# Mutating an antibody Fv against a helix-hairpin-helix protein

The target was a helix-hairpin-helix protein from Bacillota: MANEVTMQQKIKVISKLTDSGCDTEKKLAKLDMPSILKIKGISIPDMNVIMKLQETSKSGKLYSYLCSGSDDIEKS

The starting Fv, numbered sequentially along its heavy (H:) and light (L:) chains, was: VH: QVQLVQSGAEVKKPGASVKVSCKASGYTFTDYIINWVRQATGQGLEWMGWIIPKYDATGYAQKFQGRVTMTRNTSISTAYMELSSLRSEDTAVYYCARDKDGPNGSGFAYWGQGTTVTVSS VL: QSVLTQPPSVSAAPGQKVTISCSGSSSNIGANDVSWYQQLPGTAPKLLIYDNNKRPSGIPDRFSGSKSGTSATLGITGLQTGDEADYYCGTSDESLPLSTVFGGGTKLTVL

In silico complex, binder last:
Amino acid sequence: MANEVTMQQKIKVISKLTDSGCDTEKKLAKLDMPSILKIKGISIPDMNVIMKLQETSKSGKLYSYLCSGSDDIEKS
Amino acid sequence: QVQLVQSGAEVKKPGASVKVSCKASGYTFTDYIINWVRQATGQGLEWMGWIIPKYDATGYAQKFQGRVTMTRNTSISTAYMELSSLRSEDTAVYYCARDKDGPNGSGFAYWGQGTTVTVSS
Amino acid sequence: QSVLTQPPSVSAAPGQKVTISCSGSSSNIGANDVSWYQQLPGTAPKLLIYDNNKRPSGIPDRFSGSKSGTSATLGITGLQTGDEADYYCGTSDESLPLSTVFGGGTKLTVL
Repeated sequence: MANEVTMQQKIKVISKLTDSGCDTEKKLAKLDMPSILKIKGISIPDMNVIMKLQETSKSGKLYSYLCSGSDDIEKS
Repeated sequence: QVQLVQSGAEVKKPGASVKVSCKASGYTFTDYIINWVRQATGQGLEWMGWIIPKYDATGYAQKFQGRVTMTRNTSISTAYMELSSLRSEDTAVYYCARDKDGPNGSGFAYWGQGTTVTVSS
Repeated sequence: QSVLTQPPSVSAAPGQKVTISCSGSSSNIGANDVSWYQQLPGTAPKLLIYDNNKRPSGIPDRFSGSKSGTSATLGITGLQTGDEADYYCGTSDESLPLSTVFGGGTKLTVL
């Protein structure tokens, strides 16, 4: 199992999304893979975070996902 | 050290297929995109397409749509490019390449050594 | 035909400066960052410039890049005989998402 993404990493991804104009859950839900990959500074790990944001937004678990990681508490 | 090591030279007849491999090392294979680029003798570079290994997602240049298939095996960090219905015009050196920092146009910093494919009767 | 236009050849004497142009359109160079590649005879291409004007580690500062509008330029100063190679520009084109388009290449001869 891959390590959990930290909250800090998730916030950096959200910052990249908002900088590109993607600042609502409605806009987030509309992003497809080509659109995500065009966002400046997006890596493949960042794309995975975005897809998880989309998944948890749809399932109503977005806040839980955002809060689930920590730099200090997560194991390596 | 990031390395991309490709399979050896191939000689094929028109109408056959060829499958070139590209083994990656020195980085997390699923964190980057692999691009395929070819170059006929004395000609320029021609982009063929990309694969995102993490998702097995591909995008192909229009010229090769329907003839090219890009795949991967993440357990051995290897990407593949298969080109079918070969013609003499497909004689070229085929390269795999990886982006420097991500797919956003930061350039191809790492290249395989190239695989010569010769299509002749 | 190449999407990006480069002169087919350029030449200059050792120690001199040369520039290589790359002309595109608003959908490629105008919208996306440009990279440059050096290809020595019989070898794979090597990234010289990325993000229009940045050098990867190990590329000397006598190689430089710039972009203005829909055109990009590679500059090489202090020419050495080892700089004889083919040079390619590359960028994405918005009409083909995540694509890469290359210039036709420029052969540099050091006389």

Every structure and change in binding described here came from computer prediction, not from experiment.

## H:p.Gly102Asp

The first design put aspartate in place of H:Gly102, a CDR-H3 residue with no consistent target contact. It was predicted to bind far worse than the start, and the complex could not be modelled reliably. Lost contacts could not explain this; perhaps the loop, in its starting sequence, needed glycine's flexibility or small size.

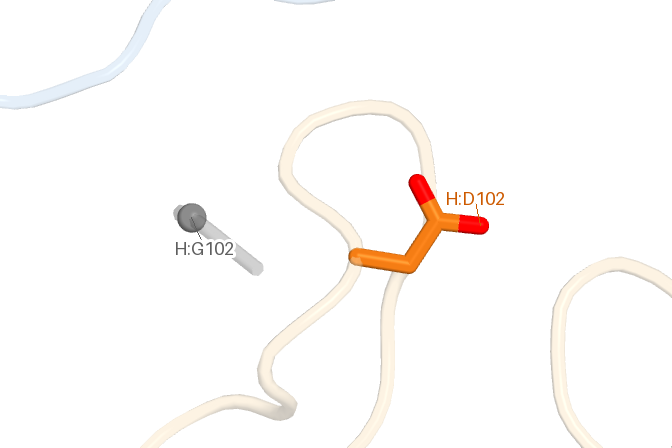
H:p.Gly102Asp is overlaid on the earlier pose, old side chain gray and new orange, with no target residue (blue in other close-ups) near enough to draw. Only one of the repeated predictions is pictured each time, with dashes for its possible hydrogen bonds; the text follows the consensus of the predictions, so the two can differ.

## H:p.Asn104Asp

Further along the loop, H:Asn104, which grazed target Leu37, Lys40 and Gly41, became aspartate. The mutation was predicted to be deleterious. No dependable pose emerged. Since the two side chains are similar in shape, the new charge or the lost hydrogen-bond donor may have been unwelcome in this setting.

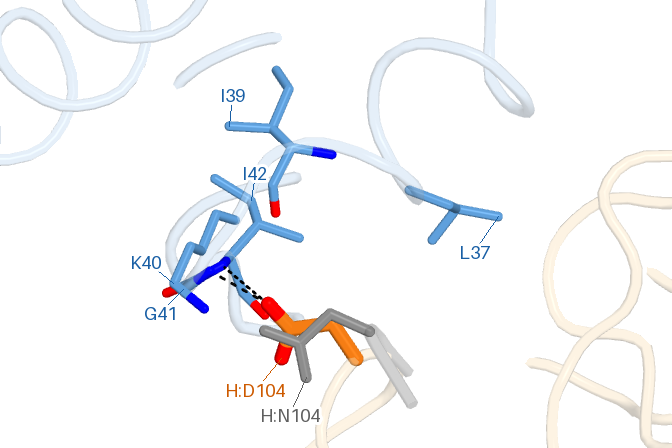
H:p.Asn104Asp is shown with target Leu37 and Ile39 through Ile42.

## H:p.Ala57Ser + H:p.Asp101Asn

Next, serine replaced H:Ala57, which rested against target Met33, and asparagine replaced H:Asp101, which had no lasting contact. The pair was predicted to be neutral and was set aside. H:Ser57 only brushed Met33, and H:Asn101 just reached target Ser43, suggesting that neither position bore much load.

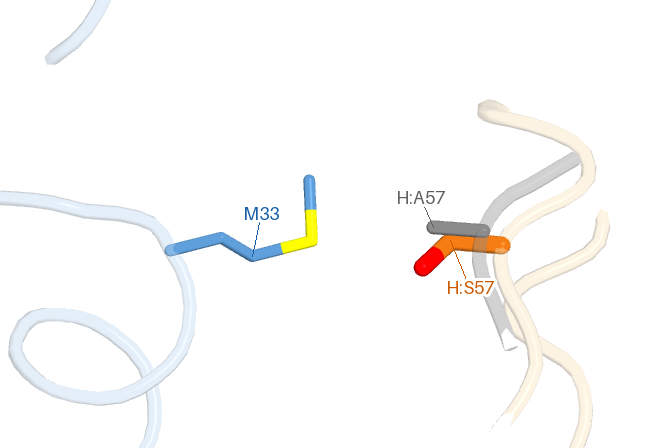
H:p.Ala57Ser appears beside target Met33.

## L:p.Glu94Tyr

In CDR-L3, L:Glu94 made glancing contact with target Lys38 and was changed to tyrosine. Predicted binding stayed about level with the start, which remained the running best. L:Tyr94 hydrogen-bonded to Lys38 through its backbone, an interaction that does not require a tyrosine ring and apparently brought no net gain.

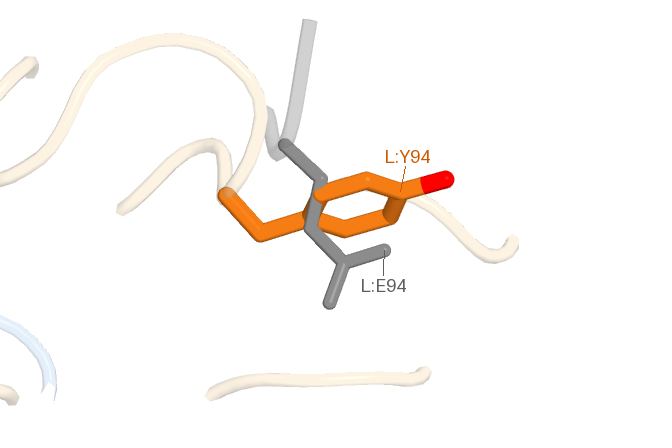
L:p.Glu94Tyr is shown with no target residue close enough to draw.

## H:p.Ile52Leu + H:p.Pro103Ile

This design exchanged H:Ile52, lying against target Met33, for leucine, and H:Pro103, lying against target Leu37, for isoleucine. It was predicted to bind far worse. The antibody could not be placed with confidence. Both replacements were hydrophobic, so altered shape or loop geometry was the likelier problem, though neither mutation could be blamed individually.

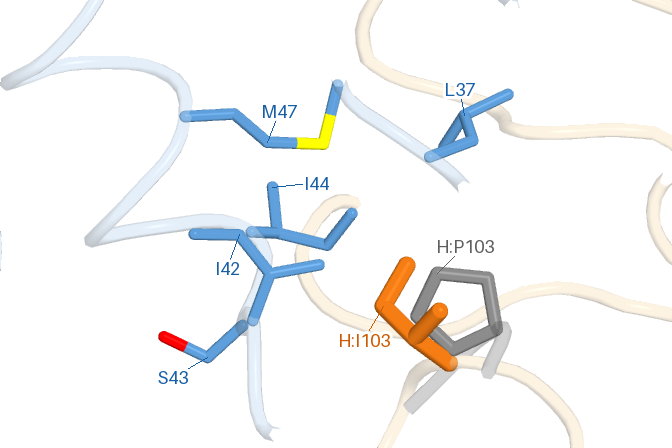
H:p.Pro103Ile is shown with target Leu37, Ile42, Ser43, Ile44 and Met47.

## H:p.Ile52Tyr

H:Ile52, the CDR-H2 neighbour of target Met33, was then mutated alone, to tyrosine. The predicted effect was strongly deleterious. Again there was no trustworthy pose. One reading, consistent with the leucine design too, was that this spot suited isoleucine's compact shape, branched close to the backbone.

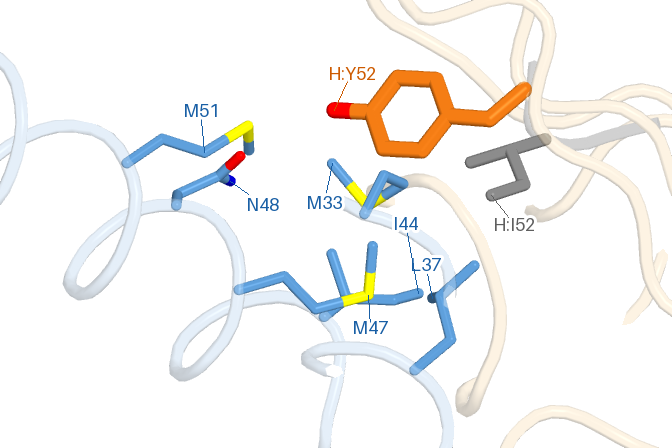
H:p.Ile52Tyr appears among target Met33, Leu37, Ile44, Met47, Asn48 and Met51.

## H:p.Asn104Asp + L:p.Leu98Val

Aspartate returned at H:Asn104, on the fringe of target Leu37, Lys40 and Gly41, now alongside valine for L:Leu98, which leaned on Leu37. Together they were predicted to be neutral, and neither was kept. H:Asp104 lay against Lys40 and hydrogen-bonded to the Gly41 backbone, while L:Val98 still met Leu37. Because aspartate alone had been unfavorable, the smaller light-chain residue may have let the loop accommodate it.

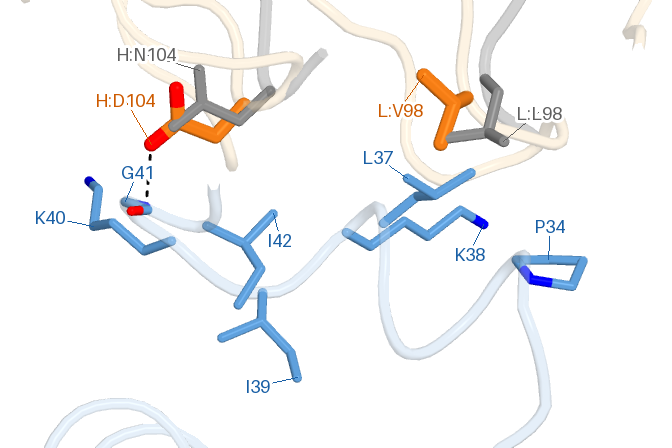
H:p.Asn104Asp + L:p.Leu98Val is shown with target Pro34 and Leu37 through Ile42.

## H:p.Tyr55Met + L:p.Leu98Asn

H:Tyr55 nestled against target Met33, Met47 and Met51. It became methionine, while L:Leu98, on target Leu37, became asparagine. This design was predicted to bind about as well as the start, which stayed in place. H:Met55 retained Met47 and Met51, whereas L:Asn98 made no regular contact. A long, flexible, nonpolar side chain seemed able to stand in for the ring, and the leucine contact looked dispensable.

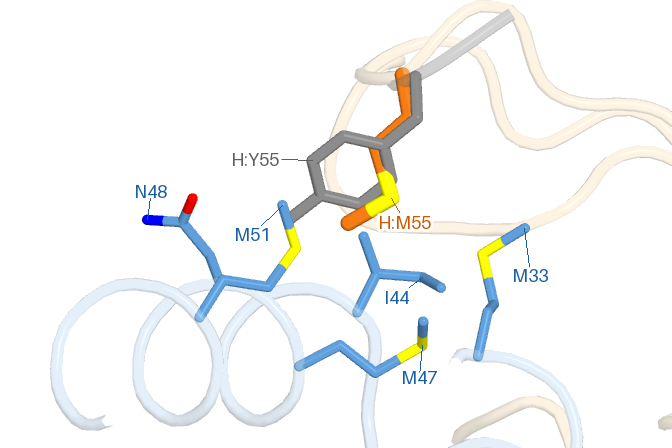
H:p.Tyr55Met is shown with target Met33, Ile44, Met47, Asn48 and Met51.

## H:p.Asp31Glu + H:p.Tyr55His

Here glutamate replaced H:Asp31, which sat against target Pro45, and histidine replaced H:Tyr55 on the methionine patch. The combination was predicted to be strongly deleterious. It yielded no reliable complex. Histidine's smaller, more polar ring plausibly suited the methionines poorly, but the longer acid could also have contributed.

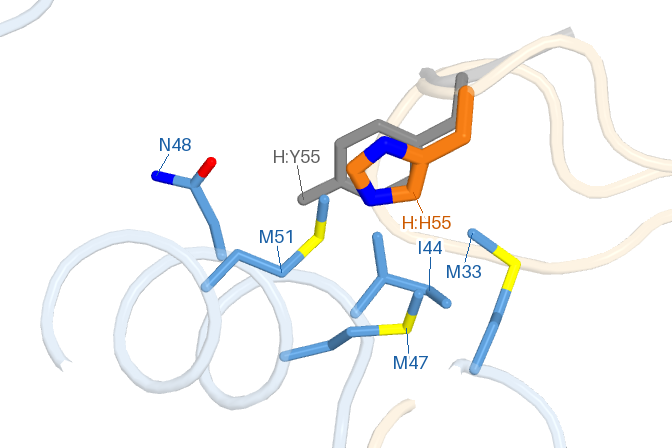
H:p.Tyr55His is overlaid on the earlier pose, near target Met33, Met47 and Met51.

## H:p.Tyr55Ser

What happened when H:Tyr55, with its contacts to target Met33, Met47 and Met51, became serine? The antibody was predicted to bind far worse. No convincing pose was found, probably because a short polar side chain could not cover that greasy surface.

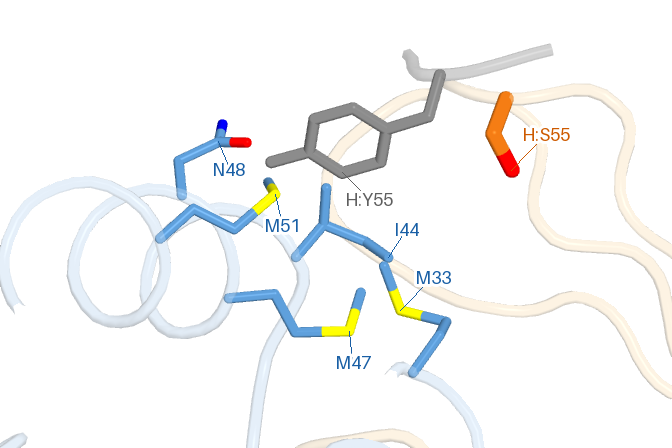
H:p.Tyr55Ser appears with target Met33, Ile44, Met47, Asn48 and Met51.

## H:p.Pro103Arg

Back in CDR-H3, arginine replaced H:Pro103, which had rested on target Leu37. This mutation was predicted to be beneficial, and the design became the running best. H:Arg103 lay along target Gly41 and Ser43, and H:Gly102 gained a backbone-to-backbone hydrogen bond with target Ile44, although H:Ala57 lost its contact with target Met33. No salt bridge appeared, so the gain may have come from arginine's reach and a rearranged loop backbone. Simply removing proline might not have sufficed, given the earlier design containing isoleucine.

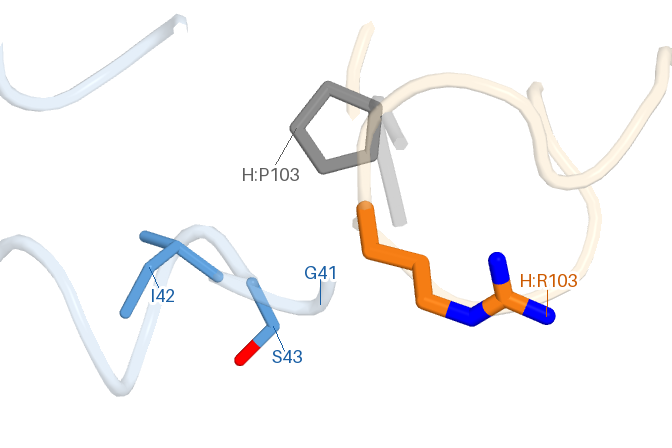
H:p.Pro103Arg is shown with target Gly41, Ile42 and Ser43, the old binder overlaid on the new pose.

## H:p.Tyr55Leu

With H:Arg103 carried forward, H:Tyr55 still covered the target methionines and also hydrogen-bonded to the backbone of target Asn48. Changing it to leucine was predicted to be strongly deleterious. The pose became uncertain. Hydrophobicity alone seemed insufficient: branched leucine probably lacked both the reach of methionine and the broad face of a ring.

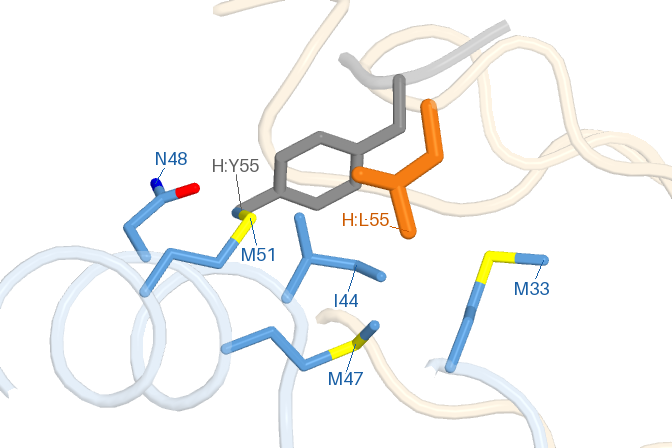
H:p.Tyr55Leu is shown among target Met33, Ile44, Met47, Asn48 and Met51.

## H:p.Tyr55Phe

Phenylalanine removed only the hydroxyl from H:Tyr55, the partner of those methionines and the Asn48 backbone. The result was predicted to be neutral, so tyrosine stayed. H:Phe55 contacted target Met47, Asn48 and Met51, without the hydrogen bond or the Met33 contact. H:Ile52 also lost its packing against target Leu37, as did H:Lys54 against target Ile44. That these losses were tolerated suggested the ring mattered more than its hydroxyl.

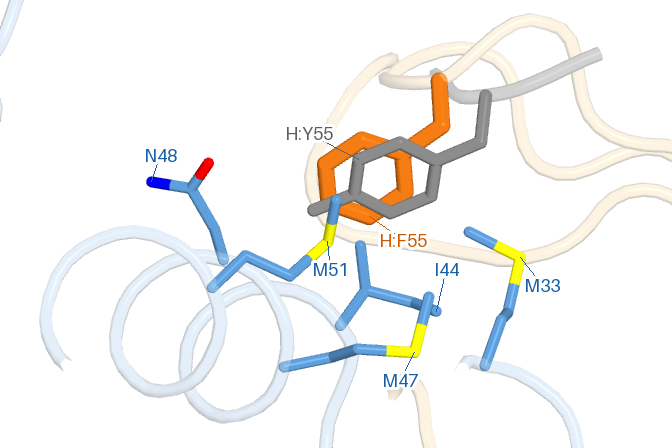
H:p.Tyr55Phe appears beside target Met33, Ile44, Met47, Asn48 and Met51.

## H:p.Arg103Lys

Lysine then replaced H:Arg103, which ran along target Gly41 and Ser43. The design was predicted to bind worse than the running best. H:Lys103 held on to Gly41 but not Ser43. Both residues are positive, so arginine's longer side chain and flat guanidinium group probably offered something that charge alone did not.

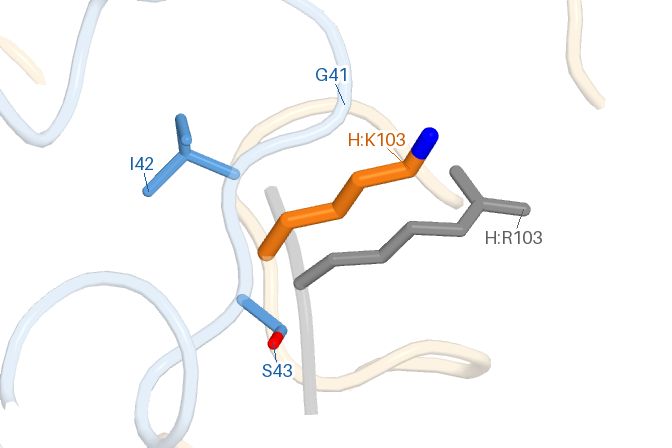
H:p.Arg103Lys is shown with target Gly41, Ile42 and Ser43.

## H:p.Gly102Asp beside H:Arg103

Aspartate was tried again at H:Gly102, whose backbone now bonded to that of target Ile44. This time the mutation was predicted to be neutral, and it was not retained. H:Asp102 settled against target Ser43 while H:Arg103 lost that contact, which looked like an even trade. The contrast with the first design suggested that tolerance here depended on the neighbouring residue.

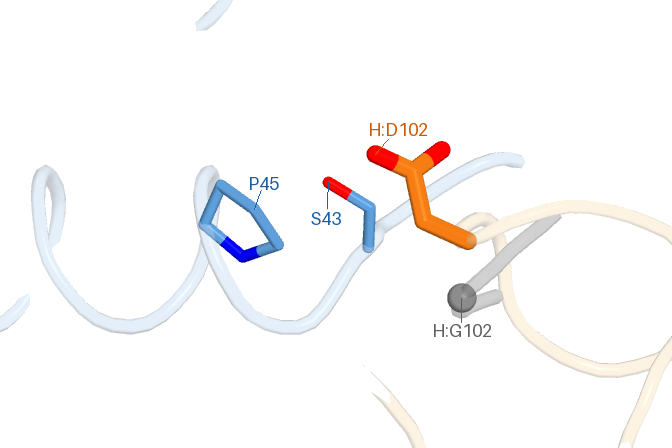
H:p.Gly102Asp appears with target Ser43 and Pro45.

## H:p.Asn104Val

In the running best, H:Asn104 hydrogen-bonded to the backbone of target Leu37. With valine there, the antibody was predicted to bind better, and it became the new running best. H:Val104 formed a backbone-to-backbone hydrogen bond with target Ile42, and H:Ala57 regained target Met33. Valine favors an extended backbone, so it may have helped the loop line up with the target's own.

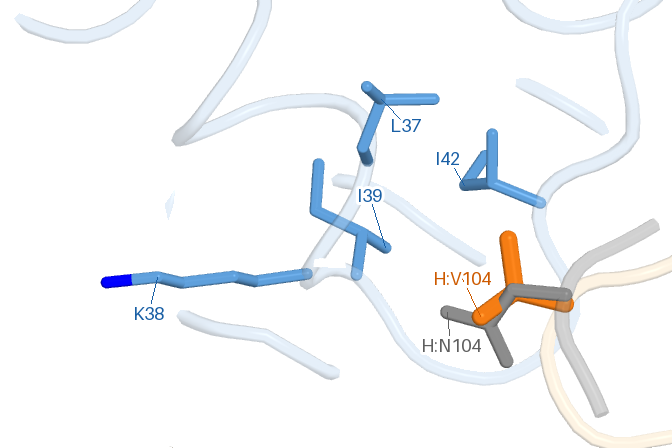
H:p.Asn104Val is shown with target Leu37, Lys38, Ile39 and Ile42.

## H:p.Ile33Asn + L:p.Pro97Val

On that background, H:Ile33, against target Ile44, became asparagine, and L:Pro97, against target Lys38, became valine. Far worse binding was predicted, with no pose firm enough to interpret. A polar amide may have spoiled the isoleucine-to-isoleucine contact, or losing proline may have loosened CDR-L3; the design could not separate these possibilities.

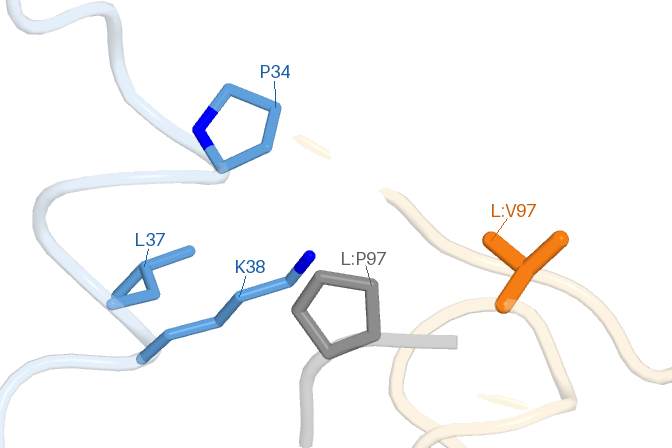
L:p.Pro97Val is overlaid on the earlier pose, with target Pro34, Leu37 and Lys38.

## H:p.Gly102Ala + L:p.Leu98Gly

Alanine replaced H:Gly102, which by now only skimmed target Ile42, Ser43 and Ile44, and glycine replaced L:Leu98 on target Leu37. The pair was predicted to be beneficial, and both mutations were kept. H:Ala102 made the same faint contacts, and L:Gly98 scarcely reached Leu37, so contacts did not explain the gain. Alanine might have steadied CDR-H3, or glycine might have made room, but neither was tested alone.

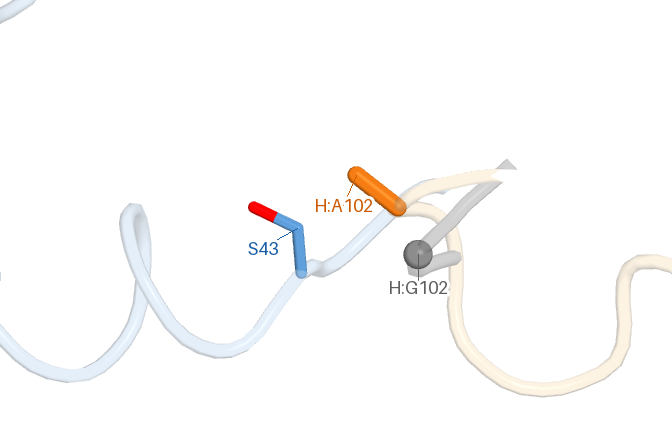
H:p.Gly102Ala appears beside target Ser43.

## H:p.Gly102Ala + H:p.Pro103Arg + H:p.Asn104Val + L:p.Leu98Gly

The overall best design carried these four mutations. It was predicted to bind far better than the start, with a confidently modelled interface.

Its sequence was: VH: QVQLVQSGAEVKKPGASVKVSCKASGYTFTDYIINWVRQATGQGLEWMGWIIPKYDATGYAQKFQGRVTMTRNTSISTAYMELSSLRSEDTAVYYCARDKDARVGSGFAYWGQGTTVTVSS VL: QSVLTQPPSVSAAPGQKVTISCSGSSSNIGANDVSWYQQLPGTAPKLLIYDNNKRPSGIPDRFSGSKSGTSATLGITGLQTGDEADYYCGTSDESLPGSTVFGGGTKLTVL

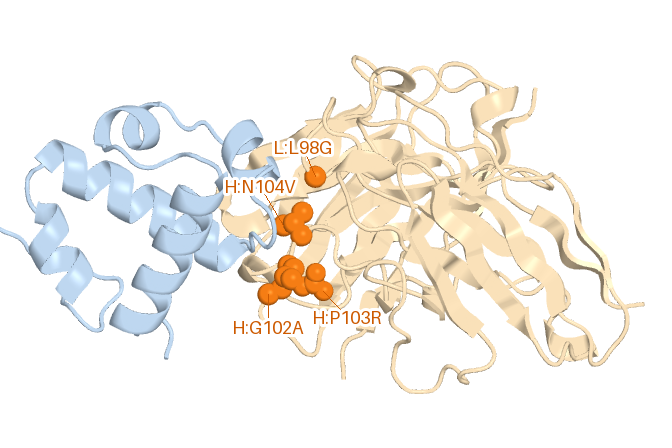
The whole final complex shows the target in pale blue, the binder in pale orange and the side chains that differ from the start as orange spheres.

## What this target wanted from a binder

The predictions favored well-fitted nonpolar side chains over the target's helices. At H:55, facing target Met33, Met47 and Met51, that meant tyrosine or phenylalanine, with methionine tolerated in a paired design. H:Ile33, H:Trp50 and H:Ile52 together covered target Leu37 and Ile44. Around them, H:Asp31 met target Pro45, H:Lys54 met Ile44 and Asn48, H:Ala57 met Met33, and L:Pro97 met Pro34 and Lys38, though none of these surrounding residues was mutated alone.

Along the target loop from Gly41 to Ser43, the predictions favored arginine over lysine or proline at H:103, and valine at H:104, whose backbone paired with target Ile42. They also favored alanine at H:102 combined with glycine at L:98.

They argued against serine or leucine at H:55, tyrosine at H:52, and a lone aspartate mutation at H:102 or H:104 in the starting loop, although each aspartate was tolerated in another context. Leucine at H:52, histidine at H:55 and asparagine at H:33 also looked best avoided, but each shared that suspicion with the mutation made alongside it.